# Designing a minibinder for a HicB family protein

The target is a HicB family protein from *Peribacillus deserti*.

Target sequence: MGGEQMPFYQFYALVEPREDAFFVKFPDIKSCFAEGKTRTEAVTLAEDTLGAYLSFCEDERTEIPEPSSESDIEVIQGTSLVQVQVNTDQYKGRTP

Starting binder: MGLILYLRSQVRNYVKKGDKKKAKSVIRSFKRIIENVDDEEIKKIYKDFIDALEEVIDIGPKDVEKIDEIAKKYLKKMMKLQ

In silico complex, binder last:
Amino acid sequence: MGGEQMPFYQFYALVEPREDAFFVKFPDIKSCFAEGKTRTEAVTLAEDTLGAYLSFCEDERTEIPEPSSESDIEVIQGTSLVQVQVNTDQYKGRTP
Amino acid sequence: MGLILYLRSQVRNYVKKGDKKKAKSVIRSFKRIIENVDDEEIKKIYKDFIDALEEVIDIGPKDVEKIDEIAKKYLKKMMKLQ
């Protein structure tokens, strides 16, 4: 790990309870979402989805959106806000 | 990994094992998940991706390369929306 550049990103995600699951979406990245039977599983999958997407953006040199601040994100009743952190180096080589 | 990459991996693994039934079950699960997507253009890309995978599974590919080609196509379409 020493000497590596570690591109680090933080994006807020909204966690929405469903009947038998938790749905997670990113207000700043409409293509990133996940679902899991537990809150922990859903957030973990959301982290993987975000990391893979951002790694792909880096590889393709596509602009990455600026993360919104907590105050800019509307949180409706029954949902919660979590900050998801990823290091895109861990996702390199996973895209076609 | 992104949702397209995740679904590619799951379907690819089951097709490689010859388990068409589980590959279709994974696809049905993701059809349910994408109904929660608010953006209609993004939702359409995912629906078209899933339909393409389902068609390949139904005709019985022996080689997983078609799954990879489909995933690459729809990843590029998704990137253009950003």

The structures and binding effects described here are computed predictions, not measurements.

## Design 1

The template, meaning the best design so far, is initially the starting binder, whose position on the target is uncertain. Is leucine in place of its Tyr6, in helix 1, predicted to render it less effective at binding?

No; about equally effective. Removing the aromatic ring leaves the pose unresolved, and the template stays.

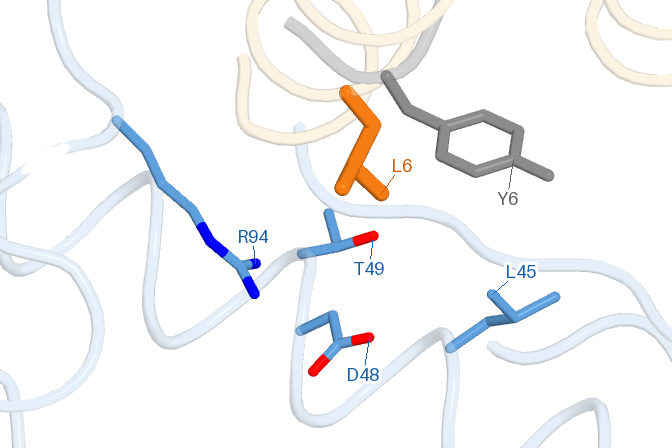
Leucine in place of Tyr6 near target Leu45, Asp48, Thr49 and Arg94, with the old side chain gray, the new one orange and target residues blue. The close-ups each come from a single predicted structure, whose polar contacts are dashed; the discussion ignores those that don't recur across predictions.

## Design 2

The binder takes isoleucine in place of Leu3 (helix 1) and tyrosine in place of Met79 (helix 4); neither original has reliable contacts. What is the expected affinity change?

A decrease, so both are dropped. With no trustworthy pose, contacts cannot explain the loss, and either mutation could be responsible.

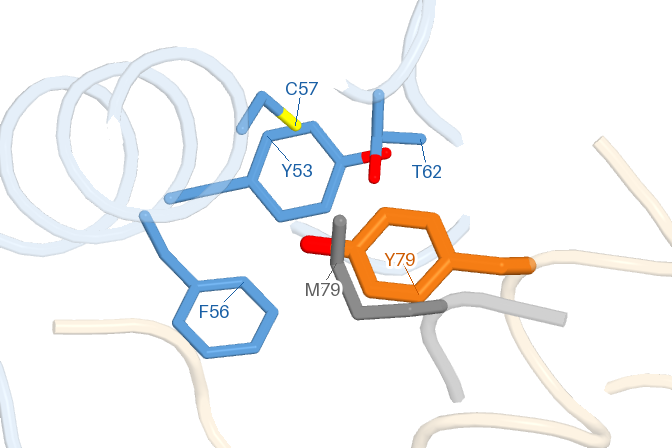
Tyrosine in place of Met79, with target Tyr53, Phe56, Cys57 and Thr62.

## Design 3

The binder's Asn36, in helix 2, has no established partner. Does histidine in its place reduce predicted binding?

No, binding holds about level. Exchanging one polar side chain for another leaves the placement uncertain, and Asn36 stays.

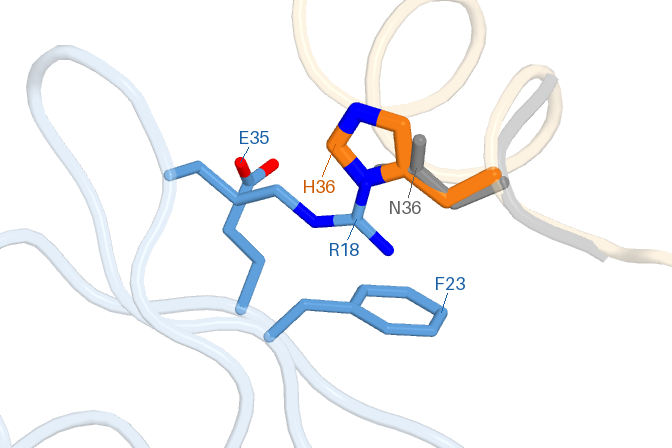
Histidine in place of Asn36, with target Arg18, Phe23 and Glu35.

## Design 4

The contacts of binder Arg32, also in helix 2, are likewise unknown. Is lysine in its place predicted to make the binder less effective?

No; about equally effective. The positive charge is conserved, no clear pose emerges, and the template is unchanged.

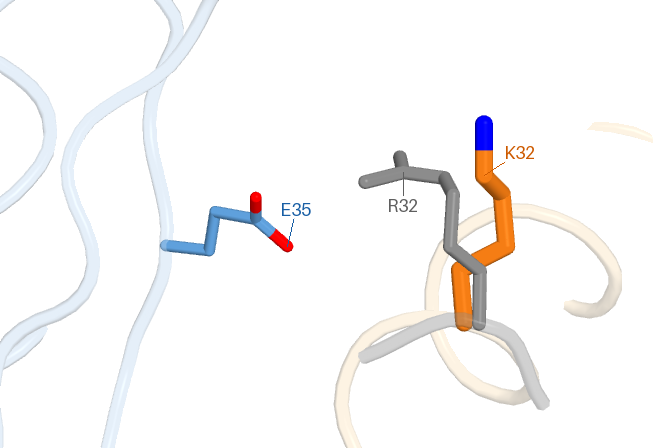
Lysine in place of Arg32, with target Glu35.

## Design 5

The binder takes aspartate in place of Arg32, asparagine in place of Asp39 (a loop) and lysine in place of Leu75 (helix 4), all without known contacts. How is affinity expected to change?

It falls, and all three are discarded. Each alters a charge, but the pose remains too uncertain to show which matters.

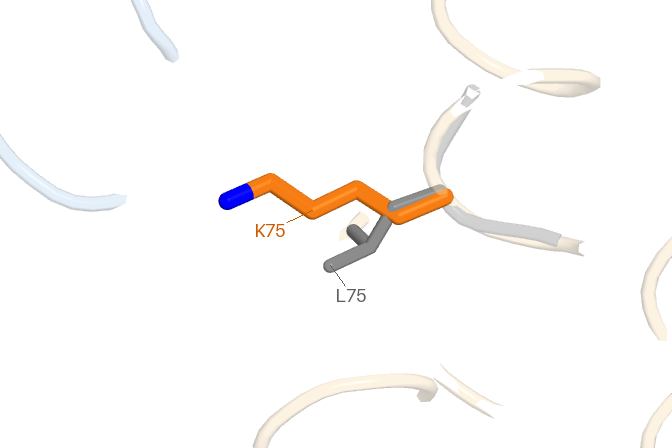
Lysine in place of Leu75, with the old binder laid onto the new pose and no target residue near enough to draw.

## Design 6

Binder Leu3 still has no defined contacts. Does methionine in its place reduce predicted binding?

No, it increases it, and this becomes the template. The binder now adopts a credible pose, with Met3 against target Phe33, on a strand, and Thr49, on a helix. A flexible, unbranched side chain probably fits between them more readily than leucine does.

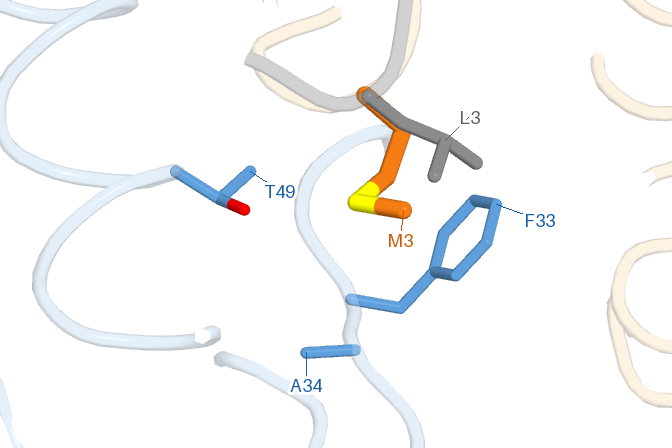
Methionine in place of Leu3, with target Phe33, Ala34 and Thr49.

## Design 7

Binder helix 2 receives glutamine in place of Ser29, alanine in place of Ile33 and valine in place of Ile34. Ser29 has no lasting contact, Ile33 rests on target Phe33 and Glu35, and Ile34 grazes Phe33. Is the resulting binder predicted to be less effective?

No, more effective, and all three carry forward. Gln29 has no lasting contact yet, Ala33 keeps Glu35, and Val34 still grazes Phe33. Smaller side chains may let the helix settle against the strand, though no mutation can be credited alone.

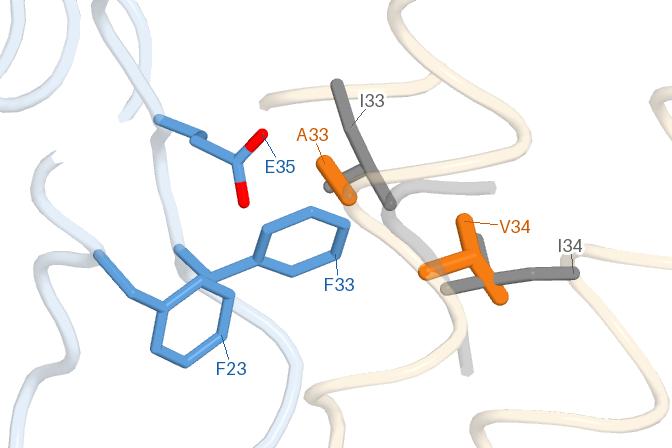
Alanine and valine in place of Ile33 and Ile34, with target Phe23, Phe33 and Glu35.

## Design 8

Binder Tyr6 now lies against target Leu45. What is the expected affinity change with lysine in its place?

A decrease, so Tyr6 stays. Lysine only brushes target Leu45 and Asp48, forming no salt bridge, and binder Leu5 loses target Ala52. A slender, charged side chain probably covers this partly hydrophobic helix face poorly.

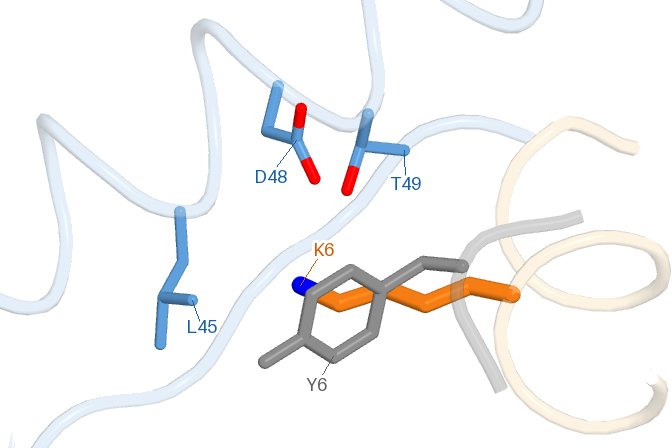
Lysine in place of Tyr6, with target Leu45, Asp48 and Thr49.

## Design 9

Binder Arg8, in helix 1, skims Arg94 and Pro96 in the target's C-terminal loop. Does alanine in its place reduce modelled binding?

No, binding holds, and the template stays. Alanine makes no persistent contact, while binder Leu5 gains target Pro96 and binder Gln82 hydrogen-bonds to target Ser31. The arginine apparently contributes little.

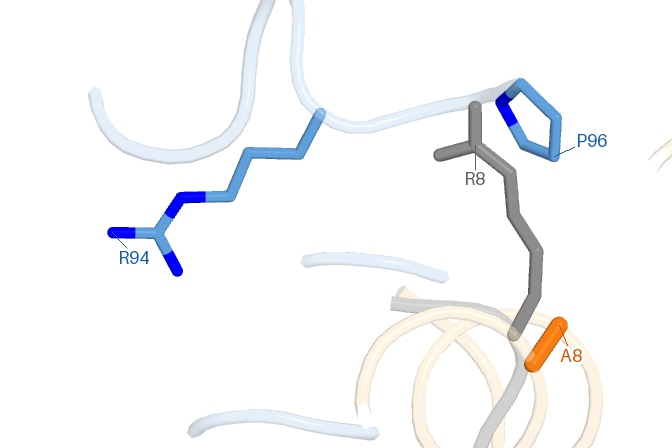
Alanine in place of Arg8, with target Arg94 and Pro96.

## Design 10

Binder Ala33 sits against target Glu35. Is arginine in its place predicted to render the binder less effective?

Yes, far less effective, and it is rejected. The binder no longer has a dependable pose. Although pairing with glutamate looks attractive, there is probably too little room here for such a long, charged side chain.

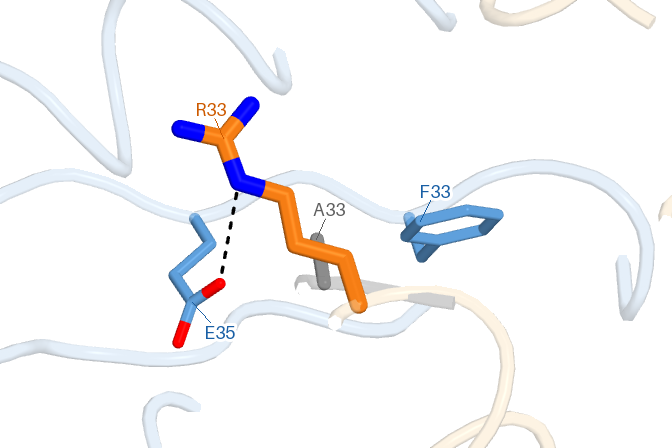
Arginine in place of Ala33, with target Phe33 and Glu35.

## Design 11

Binder Met79 contacts target Phe56 and Thr62. What affinity change is expected with leucine in its place?

None to speak of, so Met79 remains. Leucine keeps Phe56 and trades Thr62 for Glu60, suggesting that either medium-sized hydrophobic side chain serves.

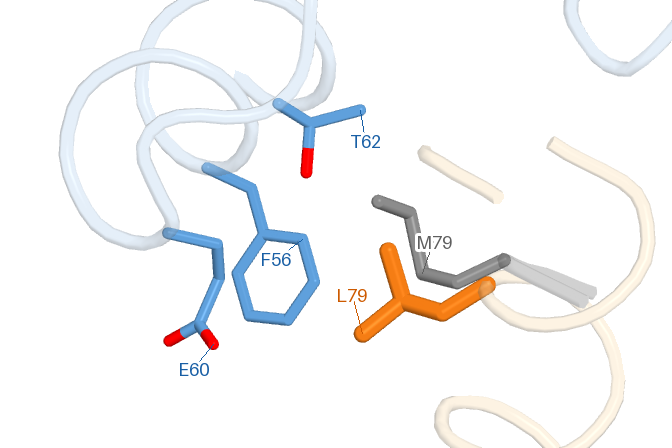
Leucine in place of Met79, with target Phe56, Glu60 and Thr62.

## Design 12

The binder takes histidine in place of Met3 and, in helix 4, tryptophan in place of Asp68 and tyrosine in place of Ala71. Met3 nestles against target Phe33, Leu45 and Thr49; the other two lightly touch Pro96. Do these mutations reduce predicted binding?

Yes, they reduce it, and none is kept. His3 retains target Thr49 but exchanges Phe33 and Leu45 for Ser31 and Tyr53. Trp68 leans on Pro96, Tyr71 grazes Phe56, and binder Met1 loses Phe56. Lost hydrophobic packing at position 3 is a plausible cause, but is not tested alone.

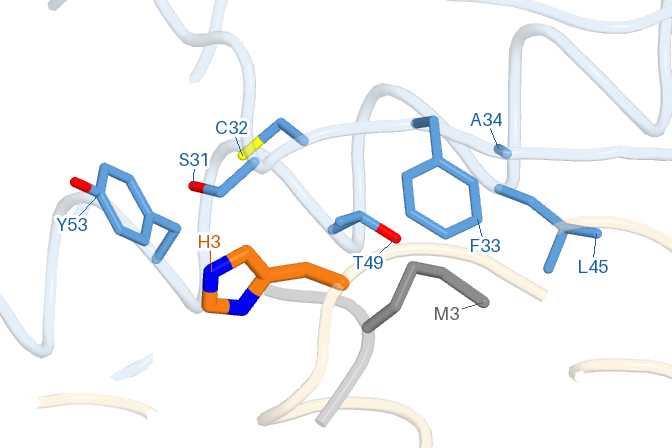
Histidine in place of Met3, with target residues including Ser31, Phe33, Leu45, Thr49 and Tyr53.

## Design 13

The binder takes tryptophan in place of Tyr6, which contacts target Leu45, and phenylalanine in place of loop residue Val37, which contacts target Phe33. Is it predicted to become less effective?

Yes, much less, and both are dropped. No reliable pose survives. Either larger side chain could crowd the interface, and their effects cannot be separated.

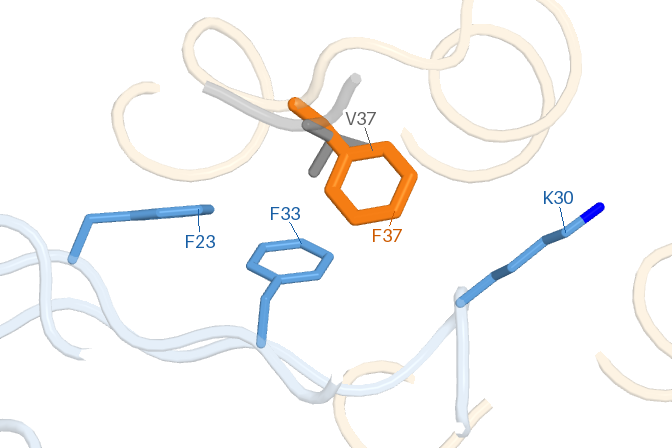
Phenylalanine in place of Val37, with target Phe23, Lys30 and Phe33.

## Design 14

Binder Met1 lies on target Tyr53 and Phe56, and its backbone hydrogen-bonds to that of target Ser31. What is the expected affinity change with glutamine in its place?

A large decrease, so Met1 stays. Glutamine makes only glancing contact with these residues. Binder Ala33 gains target Phe33, but binder Leu5 loses target Ala52. A polar amide probably cannot anchor the N-terminus on the aromatic rings as methionine does.

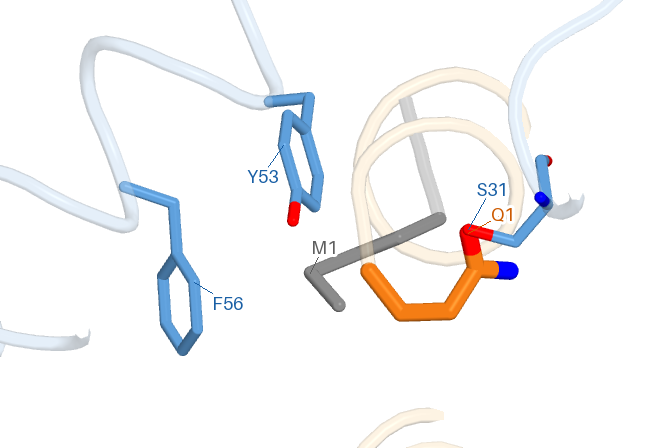
Glutamine in place of Met1, with target Ser31, Tyr53 and Phe56.

## Design 15

Binder Ile42, in helix 3, presses on target loop residues Lys30 and Ser31. Does methionine in its place reduce predicted binding?

No, it increases it greatly, giving a new template. Met42 itself contacts only Lys30, but the backbones of binder Gly2 and Met3 now hydrogen-bond to Ser31, replacing the backbone-to-backbone bond from Met1. Binder Tyr6 gains target Asp48, while Met3 loses target Thr49 and binder Phe30 loses target Phe33. Removing isoleucine's branch may let the start of helix 1 seat better against the loop.

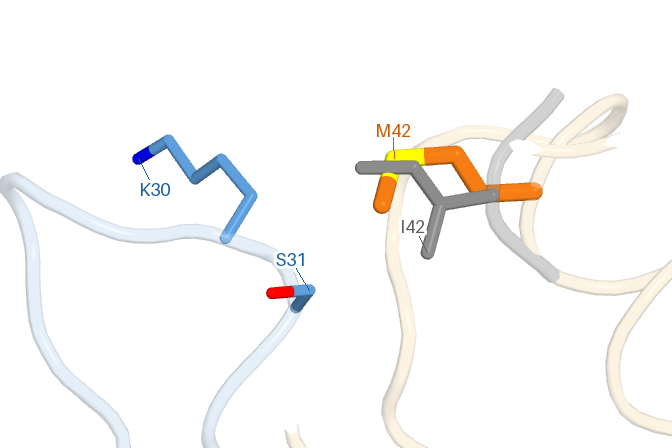
Methionine in place of Ile42, with target Lys30 and Ser31.

## Design 16

The binder takes tryptophan in place of Arg8, which skims target Thr95 and Pro96, and phenylalanine in place of Tyr46 (helix 3), which rests on target Phe33. Is it predicted to become less effective?

No, more effective, and both enter the template. Trp8 lies against Pro96, while Phe46 keeps Phe33 and adds Ser31. Binder Leu5 and Arg12 gain target Thr95 and Pro96, respectively. Aromatic rings pair well with proline, and shedding a hydroxyl may ease burial at position 46, but either mutation could account for the gain.

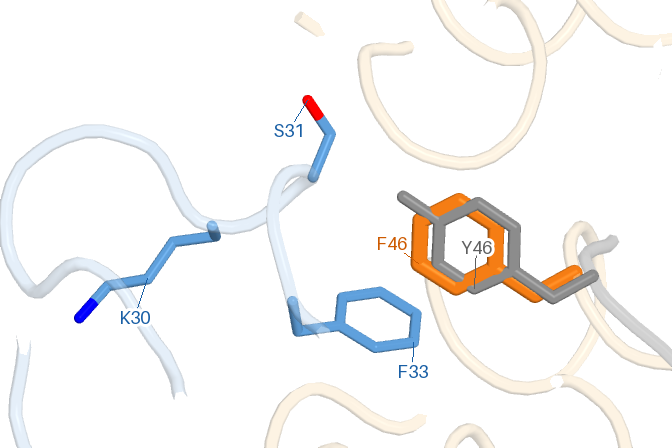
Phenylalanine in place of Tyr46, with target Lys30, Ser31 and Phe33.

## Design 17

Binder Ser9, in helix 1, hydrogen-bonds to the backbone of target Arg94. What is the expected affinity change with leucine in its place?

None to speak of, and Ser9 stays. Leucine sits against target Arg94 and Pro96, while binder Leu5 loses target Thr95. The new packing seems roughly to offset the lost interactions.

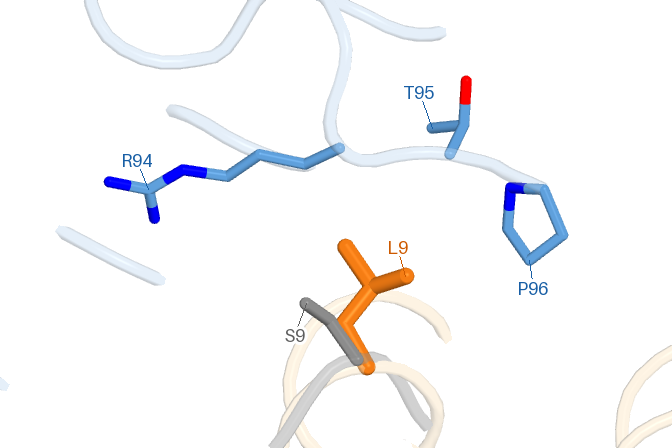
Leucine in place of Ser9, with target Arg94, Thr95 and Pro96.

## What the predictions favor

Design 16 is the best overall, with a confidently modelled interface and far better predicted binding than the start. It carries the new residues Met3, Trp8, Gln29, Ala33, Val34, Met42 and Phe46.

Final binder: MGMILYLWSQVRNYVKKGDKKKAKSVIRQFKRAVENVDDEEMKKIFKDFIDALEEVIDIGPKDVEKIDEIAKKYLKKMMKLQ

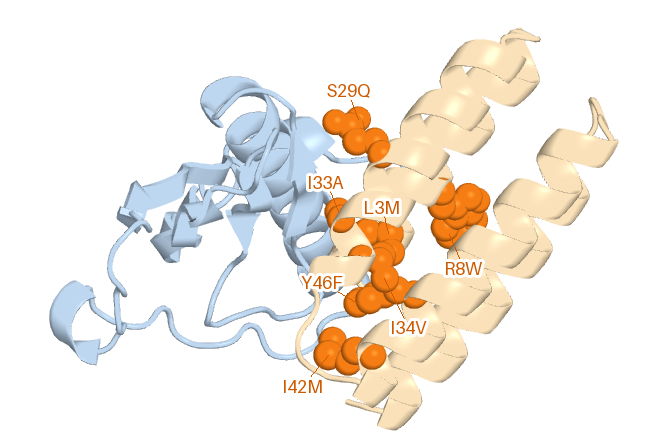
The final complex, with the target pale blue, the binder pale orange and side chains that differ from the start as orange spheres.

The predictions favor a hydrophobic binder N-terminus whose first three residues offer backbone hydrogen bonds to target Ser31. Methionine suits position 1, against target Phe56, and position 3, against target Phe33. Binder Leu5 and Tyr6 cover the target helix from Leu45 to Phe56. Trp8 and Arg12 meet target Pro96, while position 9 accepts serine or leucine.

Along the target strand, the favored design has a small alanine at position 33, with Val34, Val37 and Phe46 also gathered around target Phe33. Flexible Met42 lies against target Lys30 and Ser31. Polar partners complete the modelled interface: binder Gln29 hydrogen-bonds to target Glu41 and the Glu35 backbone, binder Asn36 hydrogen-bonds to target Arg18, and binder Arg32 and Asp38 form salt bridges with target Glu35 and Lys25, respectively.

The predictions disfavor glutamine at binder position 1, lysine at 6 and arginine at 33. Histidine at 3 and larger rings at 6 and 37 also warrant caution, though these appear only in combinations.